Client: A phenylalanine sits in a loop of my target, a bacterial KOW domain-containing protein. How does my nanobody meet it?
Target: MAPGALADSEVEDVLRRVDAAAVEPRPKLVFAVGQKVKIVDGPFRDFTGTVEEFNPERSRVKVSLSIFGRPVPVVLEPVQLEAA
Starting nanobody: QVQLVESGGGLAQAGGSLRLSCAASGRTSSIVLYAWFRQPPGKEREFVAAGFRRSDATYYADSVKGRFTISRDNAKNTVYLQMNSLKPEDTAVYYCAAAARPAGSPTEFESYWGQGTQVTVSS

Backbone model:
């Protein structure tokens, strides 16, 4: 695996998900204000949060992370998120 | 299993600077993310800045962006908040926080808080 690539267990998990959804890929991501999401890429990986704002034209999603018991607002790309 | 202790608070003049430190101890290798929060008099605790143990990514509240800088020294298990161009509205108790990933549990995070340090900015 090339440096900076996913770990072997992460690659296996991605392949398993692809197999489960092999009939119809889901490339378009749409997020609603108030939707709960999980971060799947980047330094916030594995944190969860709530969508505060979604700007699909700029590929930006403002998410309030669910940590510390207080809002932590971050701006992420839609591809970094999945529905929780 | 993580303890956080803030220091460096005090009294500053408007336009001045202070540097806060947060020393972490215990299972510090489990820390993923550091954060600074503050609680102004009579208001709720609010986010100030965040940084990561293993990444140079940083995030700031709009009210402090360009004036405050979060940094870390992993060898000393210490995170810093450099506060420049201070304003009276920066008066608050500042809290250090850390999110840690417990051993054997990659999907859950535990939050830890320091005791807080008072920052007072006079006109």
């Amino acid at each position: 695996m090339a440096p900076g690539a996913l770990a072997d267990s992460e690659v296996e998990d991605v392949l398993r998900r692809v197999d489960a959804a092999a009939v119809e890929p889901r490339p378009k991501l749409v997020f609603a204000v108030g939707q709960k999401v999980k971060i799947v890429d980047g330094p916030f990986r594995d944190f969860t949060g709530t969508v505060e704002e979604f700007n699909p034209e700029r590929s930006r999603v403002k998410v309030s992370l669910s940590i510390f018991g207080r809002p932590v607002p971050v701006v992420l790309e839609p591809v970094q998120l999945e529905a929780a | 299993q993580v303890q956080l202790v803030e220091s460096g608070g005090g009294l500053a003049q408007a336009g001045g600077s202070l540097r806060l430190s947060c020393a972490a101890s215990g299972r510090t290798s489990s820390i993923v993310l550091y954060a600074w929060f503050r609680q102004p008099p009579g208001k709720e605790r609010e986010f100030v800045a965040a940084g990561f143990r293993r990444s140079d990514a940083t995030y700031y509240a709009d009210s402090v962006k360009g004036r405050f800088t979060i940094s870390r020294d992993n060898a000393k298990n210490t995170v810093y908040l450099q506060m420049n161009s201070l304003k009276p509205e920066d008066t608050a108790v500042y809290y250090c926080a850390a999110a840690a990933r417990p051993a054997g549990s990659p999907t859950e995070f535990e939050s830890y808080w320091g005791q807080g340090t008072q920052v007072t900015v006079s006109s």

Consultant: That is target F68, surrounded by binder L33, A35, F37, A97, A99, S111 and W113. Target P43, F44 and F47 extend the hydrophobic site. All structures and binding effects here are predictions, not experimental findings. Numbering is sequential along each chain, and mutations always refer to the binder.

Client: What does the first step, F52S/A103P/F109Y, do?

Consultant: Predicted binding is greatly improved, and this becomes the parent sequence. In CDR2, S52 keeps target P43 but releases F44. In CDR3, Y109 keeps target F47 and trades D46 for I67, while P103 makes no lasting contact. Salt bridges to target D46 and R70 disappear, so better hydrophobic fit may outweigh them, though no mutation can be credited alone.

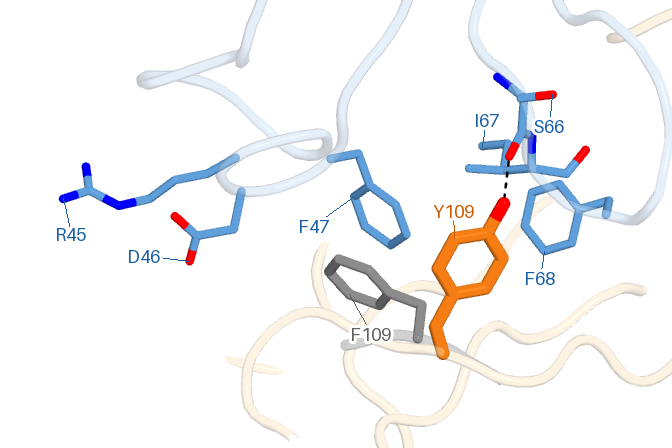
F109Y near target D46, F47 and I67, with the old side chain gray, the new one orange and the target blue. Only one of the repeated predictions is pictured each time, with dashes for its possible hydrogen bonds; the text follows the consensus of the predictions, so the two can differ.

Client: What about S52F/A57G?

Consultant: Predicted binding is sharply reduced, and no reliable complex emerges. In the parent, both CDR2 residues touch target P43, and A57 also meets G42. Adding a ring while removing a methyl group may spoil the fit against this loop.

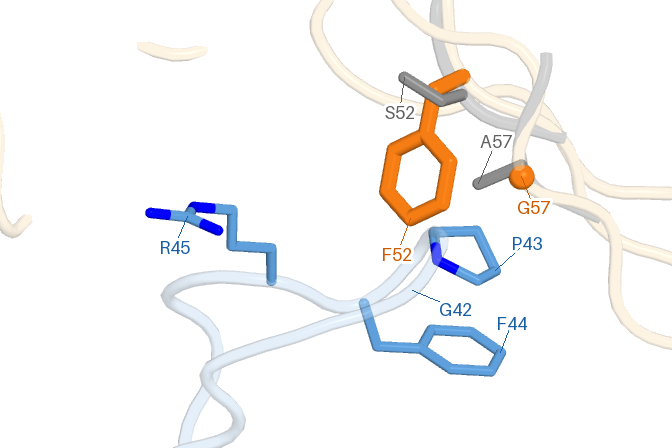
S52F/A57G overlaid on the parent's pose, by target G42, P43 and F44.

Client: And S52F/S55G/Y109F?

Consultant: Predicted binding is again much reduced. The restored phenylalanines regain target F44 and D46, but position 109 loses I67, and binder L33 and F37 lose target P43 and V72. Position 55 has no stable contact either way. This suggests the earlier gain owes something to S52, Y109 or both.

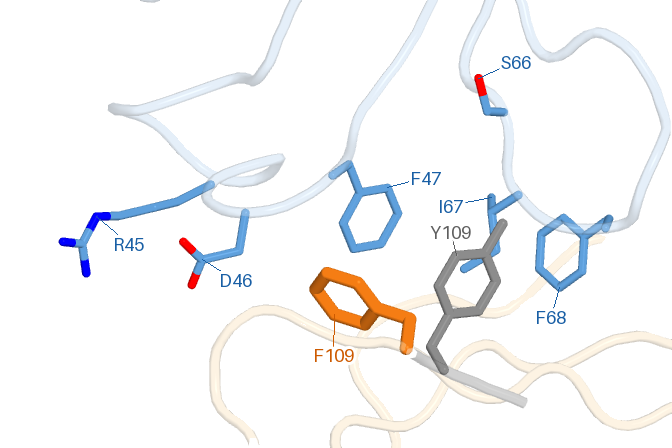
Y109F near target D46, F47 and I67.

Client: How does Y109S/S111I fare?

Consultant: Predicted binding is essentially unchanged, so the parent sequence stays. S109 only grazes target F47, and I111 lies against F68 without serine's backbone hydrogen bond. Binder R101 picks up target F47 and the D46 backbone, perhaps compensating.

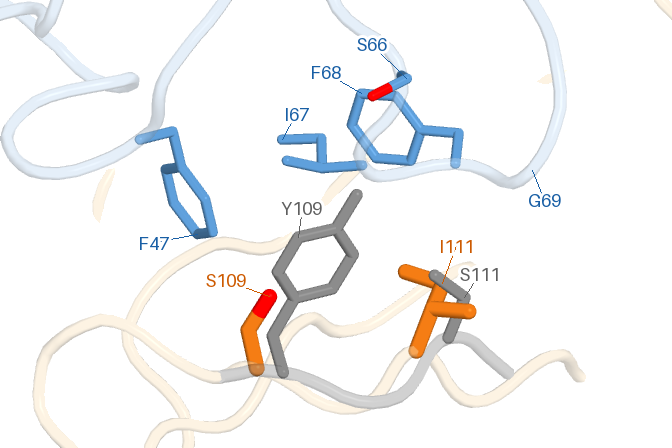
S111I/Y109S near target F47, I67 and F68.

Client: What happens with L33Y/S111R?

Consultant: Predicted binding is heavily reduced, with no dependable placement of the nanobody. L33, in CDR1, normally nestles among target P43, F44, F47 and F68. Tyrosine may crowd that space, while arginine would bring a charge beside F68.

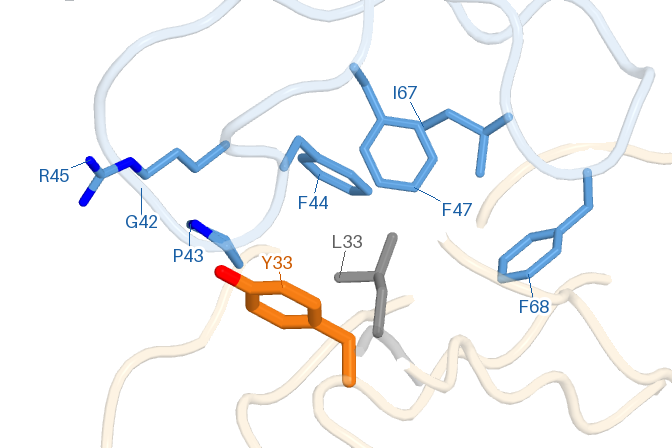
L33Y among target P43, F44, F47 and F68.

Client: And L33I/A99W/S111T?

Consultant: This leaves predicted binding greatly reduced and the pose uncertain. All three positions contact target F68 in the parent. Tryptophan is the likeliest misfit, replacing a small CDR3 alanine against target F47 and F68, but it is not tested alone.

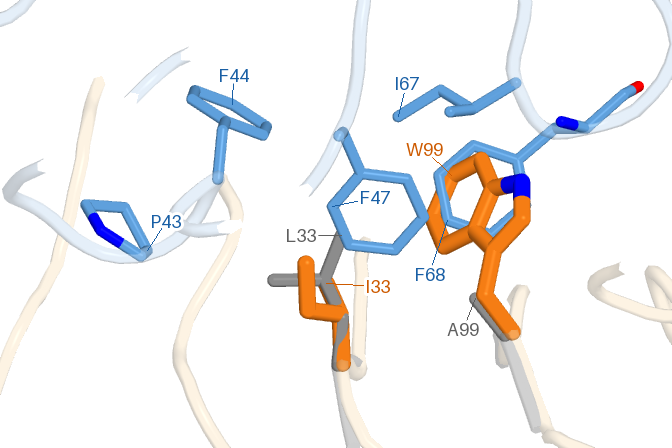
L33I/A99W overlaid on the parent's pose, by target F44, F47 and F68.

Client: Where does S52L/A98F lead?

Consultant: To strongly reduced predicted binding, without a trustworthy complex. Binder S52 rests on target P43, whereas A98 in CDR3 hardly reaches F68. Leucine may be too large beside the proline, or phenylalanine may disturb CDR3.

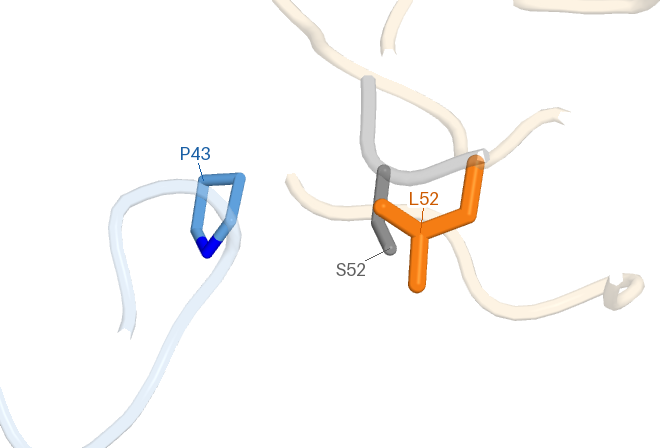
S52L beside target P43.

Client: What of A98M/R101K/Y109H?

Consultant: Predicted binding is about unchanged, and these are not carried forward. M98 remains peripheral. Where R101 only brushed target D46, K101 hydrogen-bonds to its backbone and lies against it and F47. H109 keeps target F47 but loses I67, which binder L33 picks up. This edge seems to accept alternative arrangements.

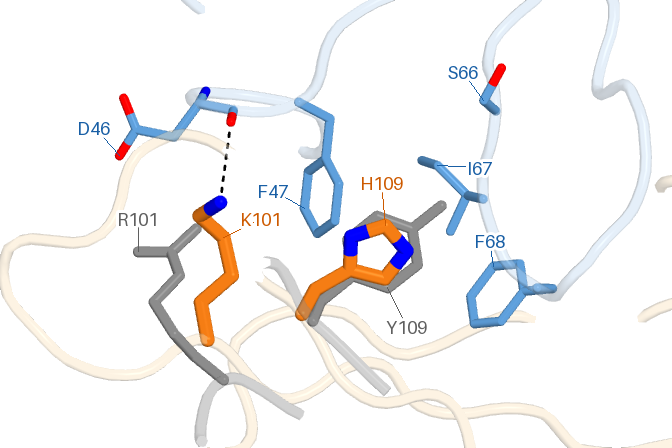
Y109H/R101K near target D46, F47 and I67.

Client: How about L33E/A97S?

Consultant: Predicted binding is severely reduced, and no pose is convincing. Both mutations put polar groups where nonpolar side chains met target F68. Glutamate probably costs more, since burying a charge among aromatic rings sacrifices its hydration.

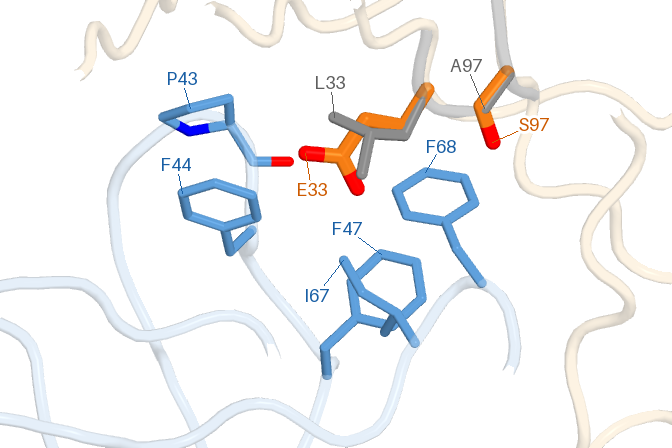
L33E/A97S overlaid on the parent's pose, by target F44, F47 and F68.

Client: And Y59I/Y109L?

Consultant: Here predicted binding is much reduced, with the complex unresolved. Y59, in CDR2, covers target P43, F44 and V74 and hydrogen-bonds to the V75 backbone, while Y109 covers F47 and I67. Branched aliphatic replacements cannot offer side-chain hydrogen bonds and may fit these surfaces poorly.

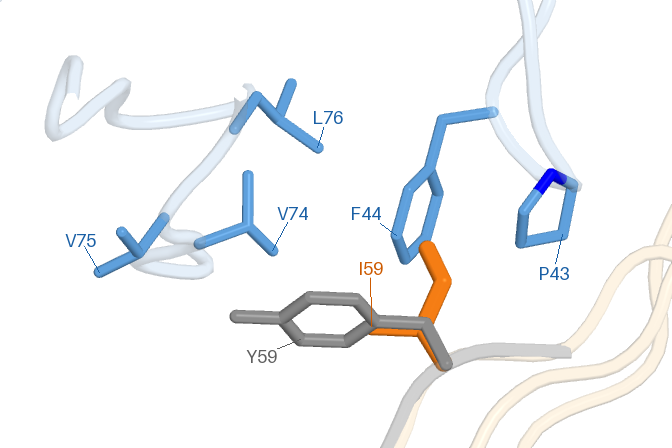
Y59I overlaid on the parent's pose, by target F44, V74 and V75.

Client: What does S52F/A57S/Y109F give?

Consultant: Greatly reduced predicted binding, and no credible pose. It alters the small residues against target G42 and P43 and removes the hydroxyl from the ring beside F47. Each return to F52 has fared badly, though always alongside other mutations.

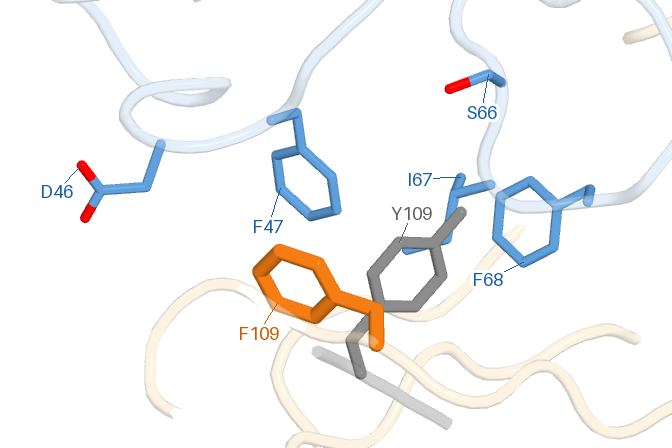
Y109F near target D46, F47 and I67.

Client: What is the effect of L33I/A98W?

Consultant: Predicted binding is reduced. I33 keeps target F44, F47 and F68 but exchanges P43 for I67, and W98 remains marginal. Binder A99 loses target F47, and S111 loses its hydrogen bond to F68, suggesting that CDR3 is nudged out of place.

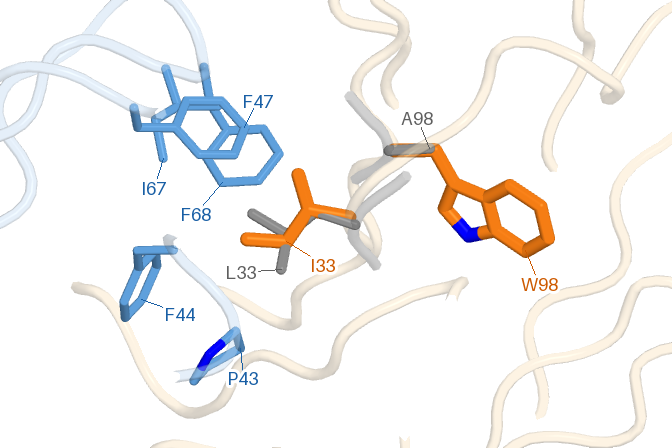
L33I/A98W near target P43, F47 and F68.

Client: And T58M/A97G/S111L?

Consultant: Predicted binding is reduced here too. L111 reaches target I67 as well as F68 but gives up the hydrogen bond. G97 and binder A99 both lose target F68, while M58, like threonine, scarcely meets P43. Thinner packing around F68 may be responsible.

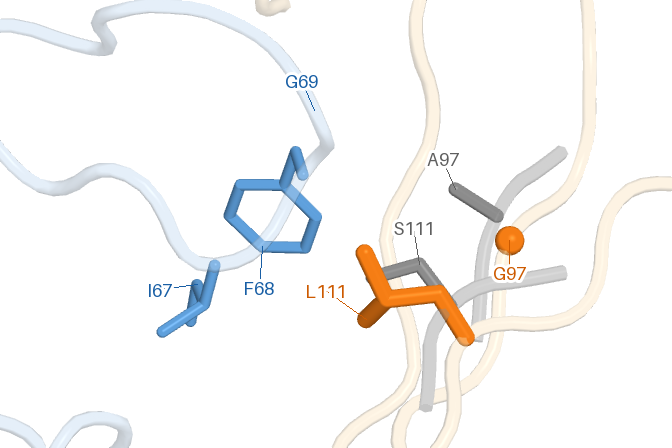
S111L/A97G near target I67, F68 and G69.

Client: How does Y59N/S111Y compare?

Consultant: Predicted binding is improved, making this the parent sequence. N59 keeps target P43, F44 and the V75 backbone hydrogen bond, leaving V74 to binder F47. Y111 trades serine's hydrogen bond for contact across target F47, I67 and F68, a surface suited to a broad ring. Binder D62 also gains a salt bridge to target R60. Either mutation could drive the gain.

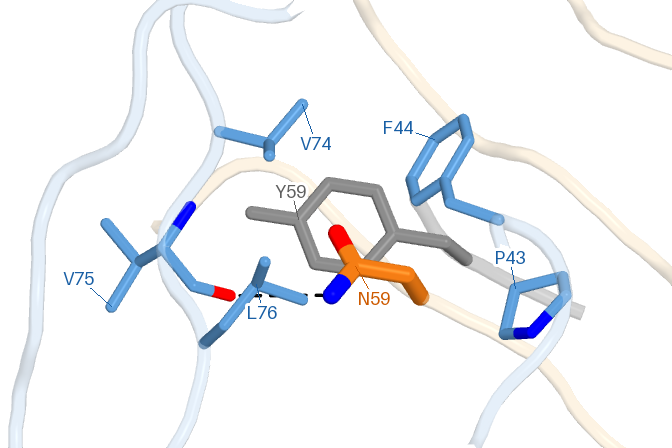
Y59N near target F44, V74 and V75.

Client: What about L33I/A57S/N59Y?

Consultant: Against the new parent, predicted binding is reduced. I33 swaps target F68 for F47, S57 retains G42 and P43, and Y59 takes V74 back from binder F47. Lost contact with F68 could matter, but the three effects cannot be separated.

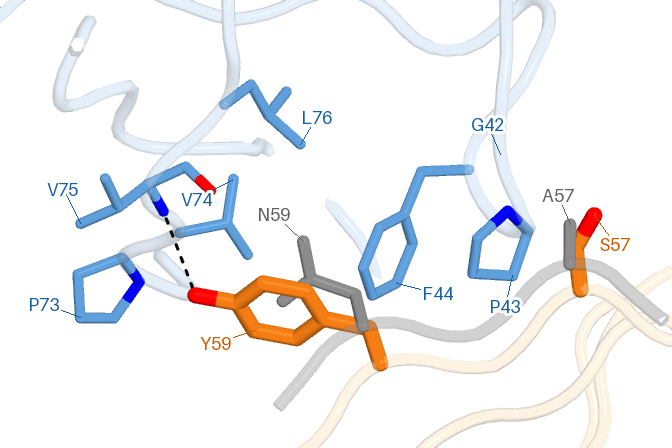
N59Y/A57S near target G42, P43 and V74.

Client: And A50P/T58S/Y111F?

Consultant: Predicted binding is steeply reduced, and the docking is unreliable. Binder A50 touches target F44, and proline there could distort the strand by removing a backbone hydrogen donor. T58 is peripheral and F111 keeps a ring, so this does not show that the tyrosine hydroxyl is needed.

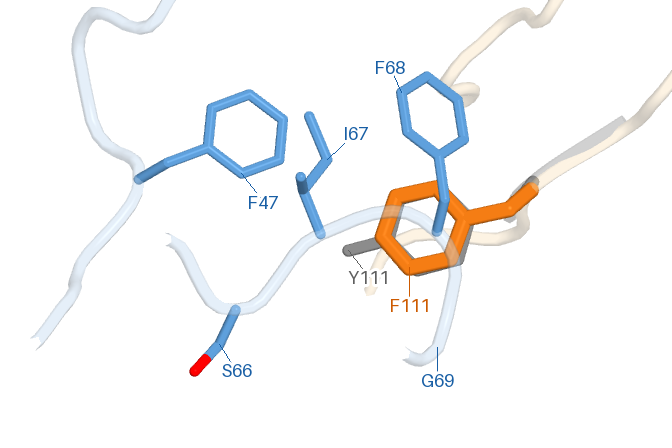
Y111F overlaid on the parent's pose, by target F47, I67 and F68.

Client: What comes of A57S/Y109K/Y111N?

Consultant: Predicted binding is greatly reduced. S57 keeps alanine's contacts, but K109 only skims target F47. N111 retains F68 and hydrogen-bonds to the I67 backbone, yet no longer packs against F47 or I67. A polar bond apparently cannot replace both rings.

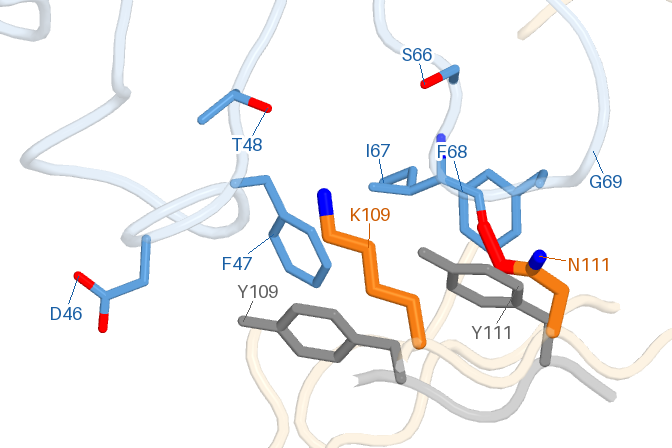
Y111N/Y109K near target F47, I67 and F68.

Client: How does L33E/Y109V do?

Consultant: Predicted binding is far reduced, with no settled pose. Valine shortens the side chain covering target F47, and glutamate again brings charge toward P43, F44 and F68. Both E33 variants fare poorly, consistent with a position that needs to be nonpolar.

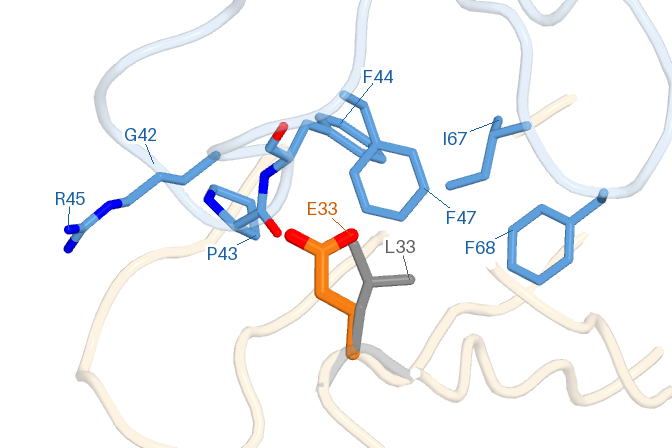
L33E overlaid on the parent's pose, by target P43, F44 and F68.

Client: And S52T/T58V/R101L?

Consultant: Predicted binding is strongly reduced, and the complex is uncertain. T52 adds a methyl beside target P43, V58 alters a marginal contact, and L101 cannot keep arginine's salt bridge to D46. The contacts do not reveal which matters most.

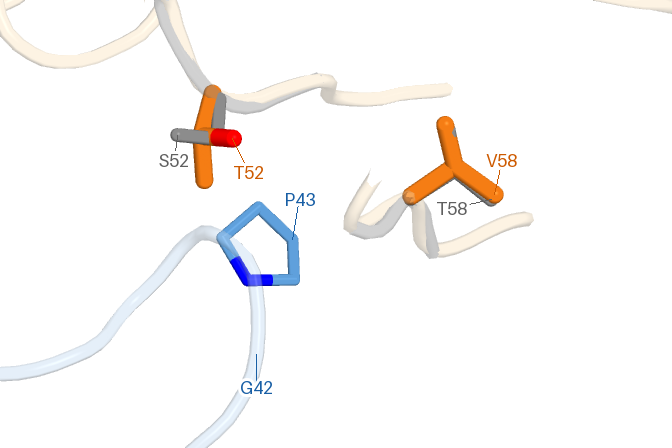
S52T/T58V overlaid on the parent's pose, by target G42 and P43.

Client: Which design is best overall?

Consultant: The one carrying F52S/Y59N/A103P/F109Y/S111Y, with a confidently modelled interface and predicted binding greatly improved over the start.
Final nanobody: QVQLVESGGGLAQAGGSLRLSCAASGRTSSIVLYAWFRQPPGKEREFVAAGSRRSDATNYADSVKGRFTISRDNAKNTVYLQMNSLKPEDTAVYYCAAAARPPGSPTEYEYYWGQGTQVTVSS

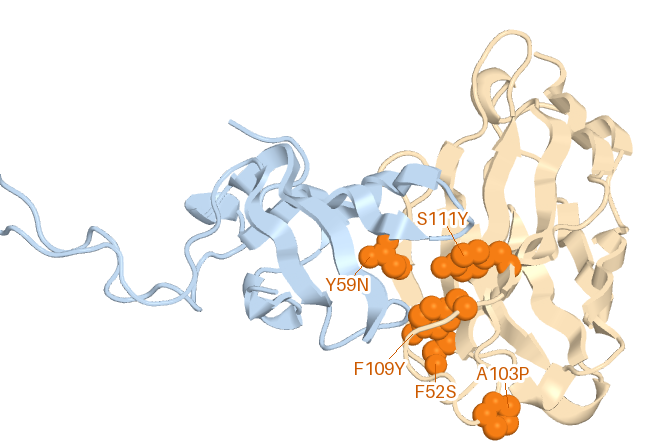
The whole final complex, target pale blue and binder pale orange, with side chains that differ from the start as orange spheres.

Client: So what does this target want from a binder?

Consultant: The predictions favor close hydrophobic coverage. Target F68 is enclosed by binder L33, F37, Y111 and W113, with small alanines at 35, 97 and 99. Y109 and Y111 cover target F47, although 109 accepts serine or histidine in some combinations. Against the target's G42 to F44 loop, the favored residues are compact A50, S52 and A57, with N59 hydrogen-bonding to the V75 backbone. Binder F47 covers target V72 and V74, and binder D62 and R101 pair with target R60 and D46 at the rim.

With the caveat that mutations always come in combination, the predictions argue against charge or a ring at 33, anything larger than serine at 52, bulk at 99, proline at 50, replacing A97, and removing both tyrosines at 109 and 111.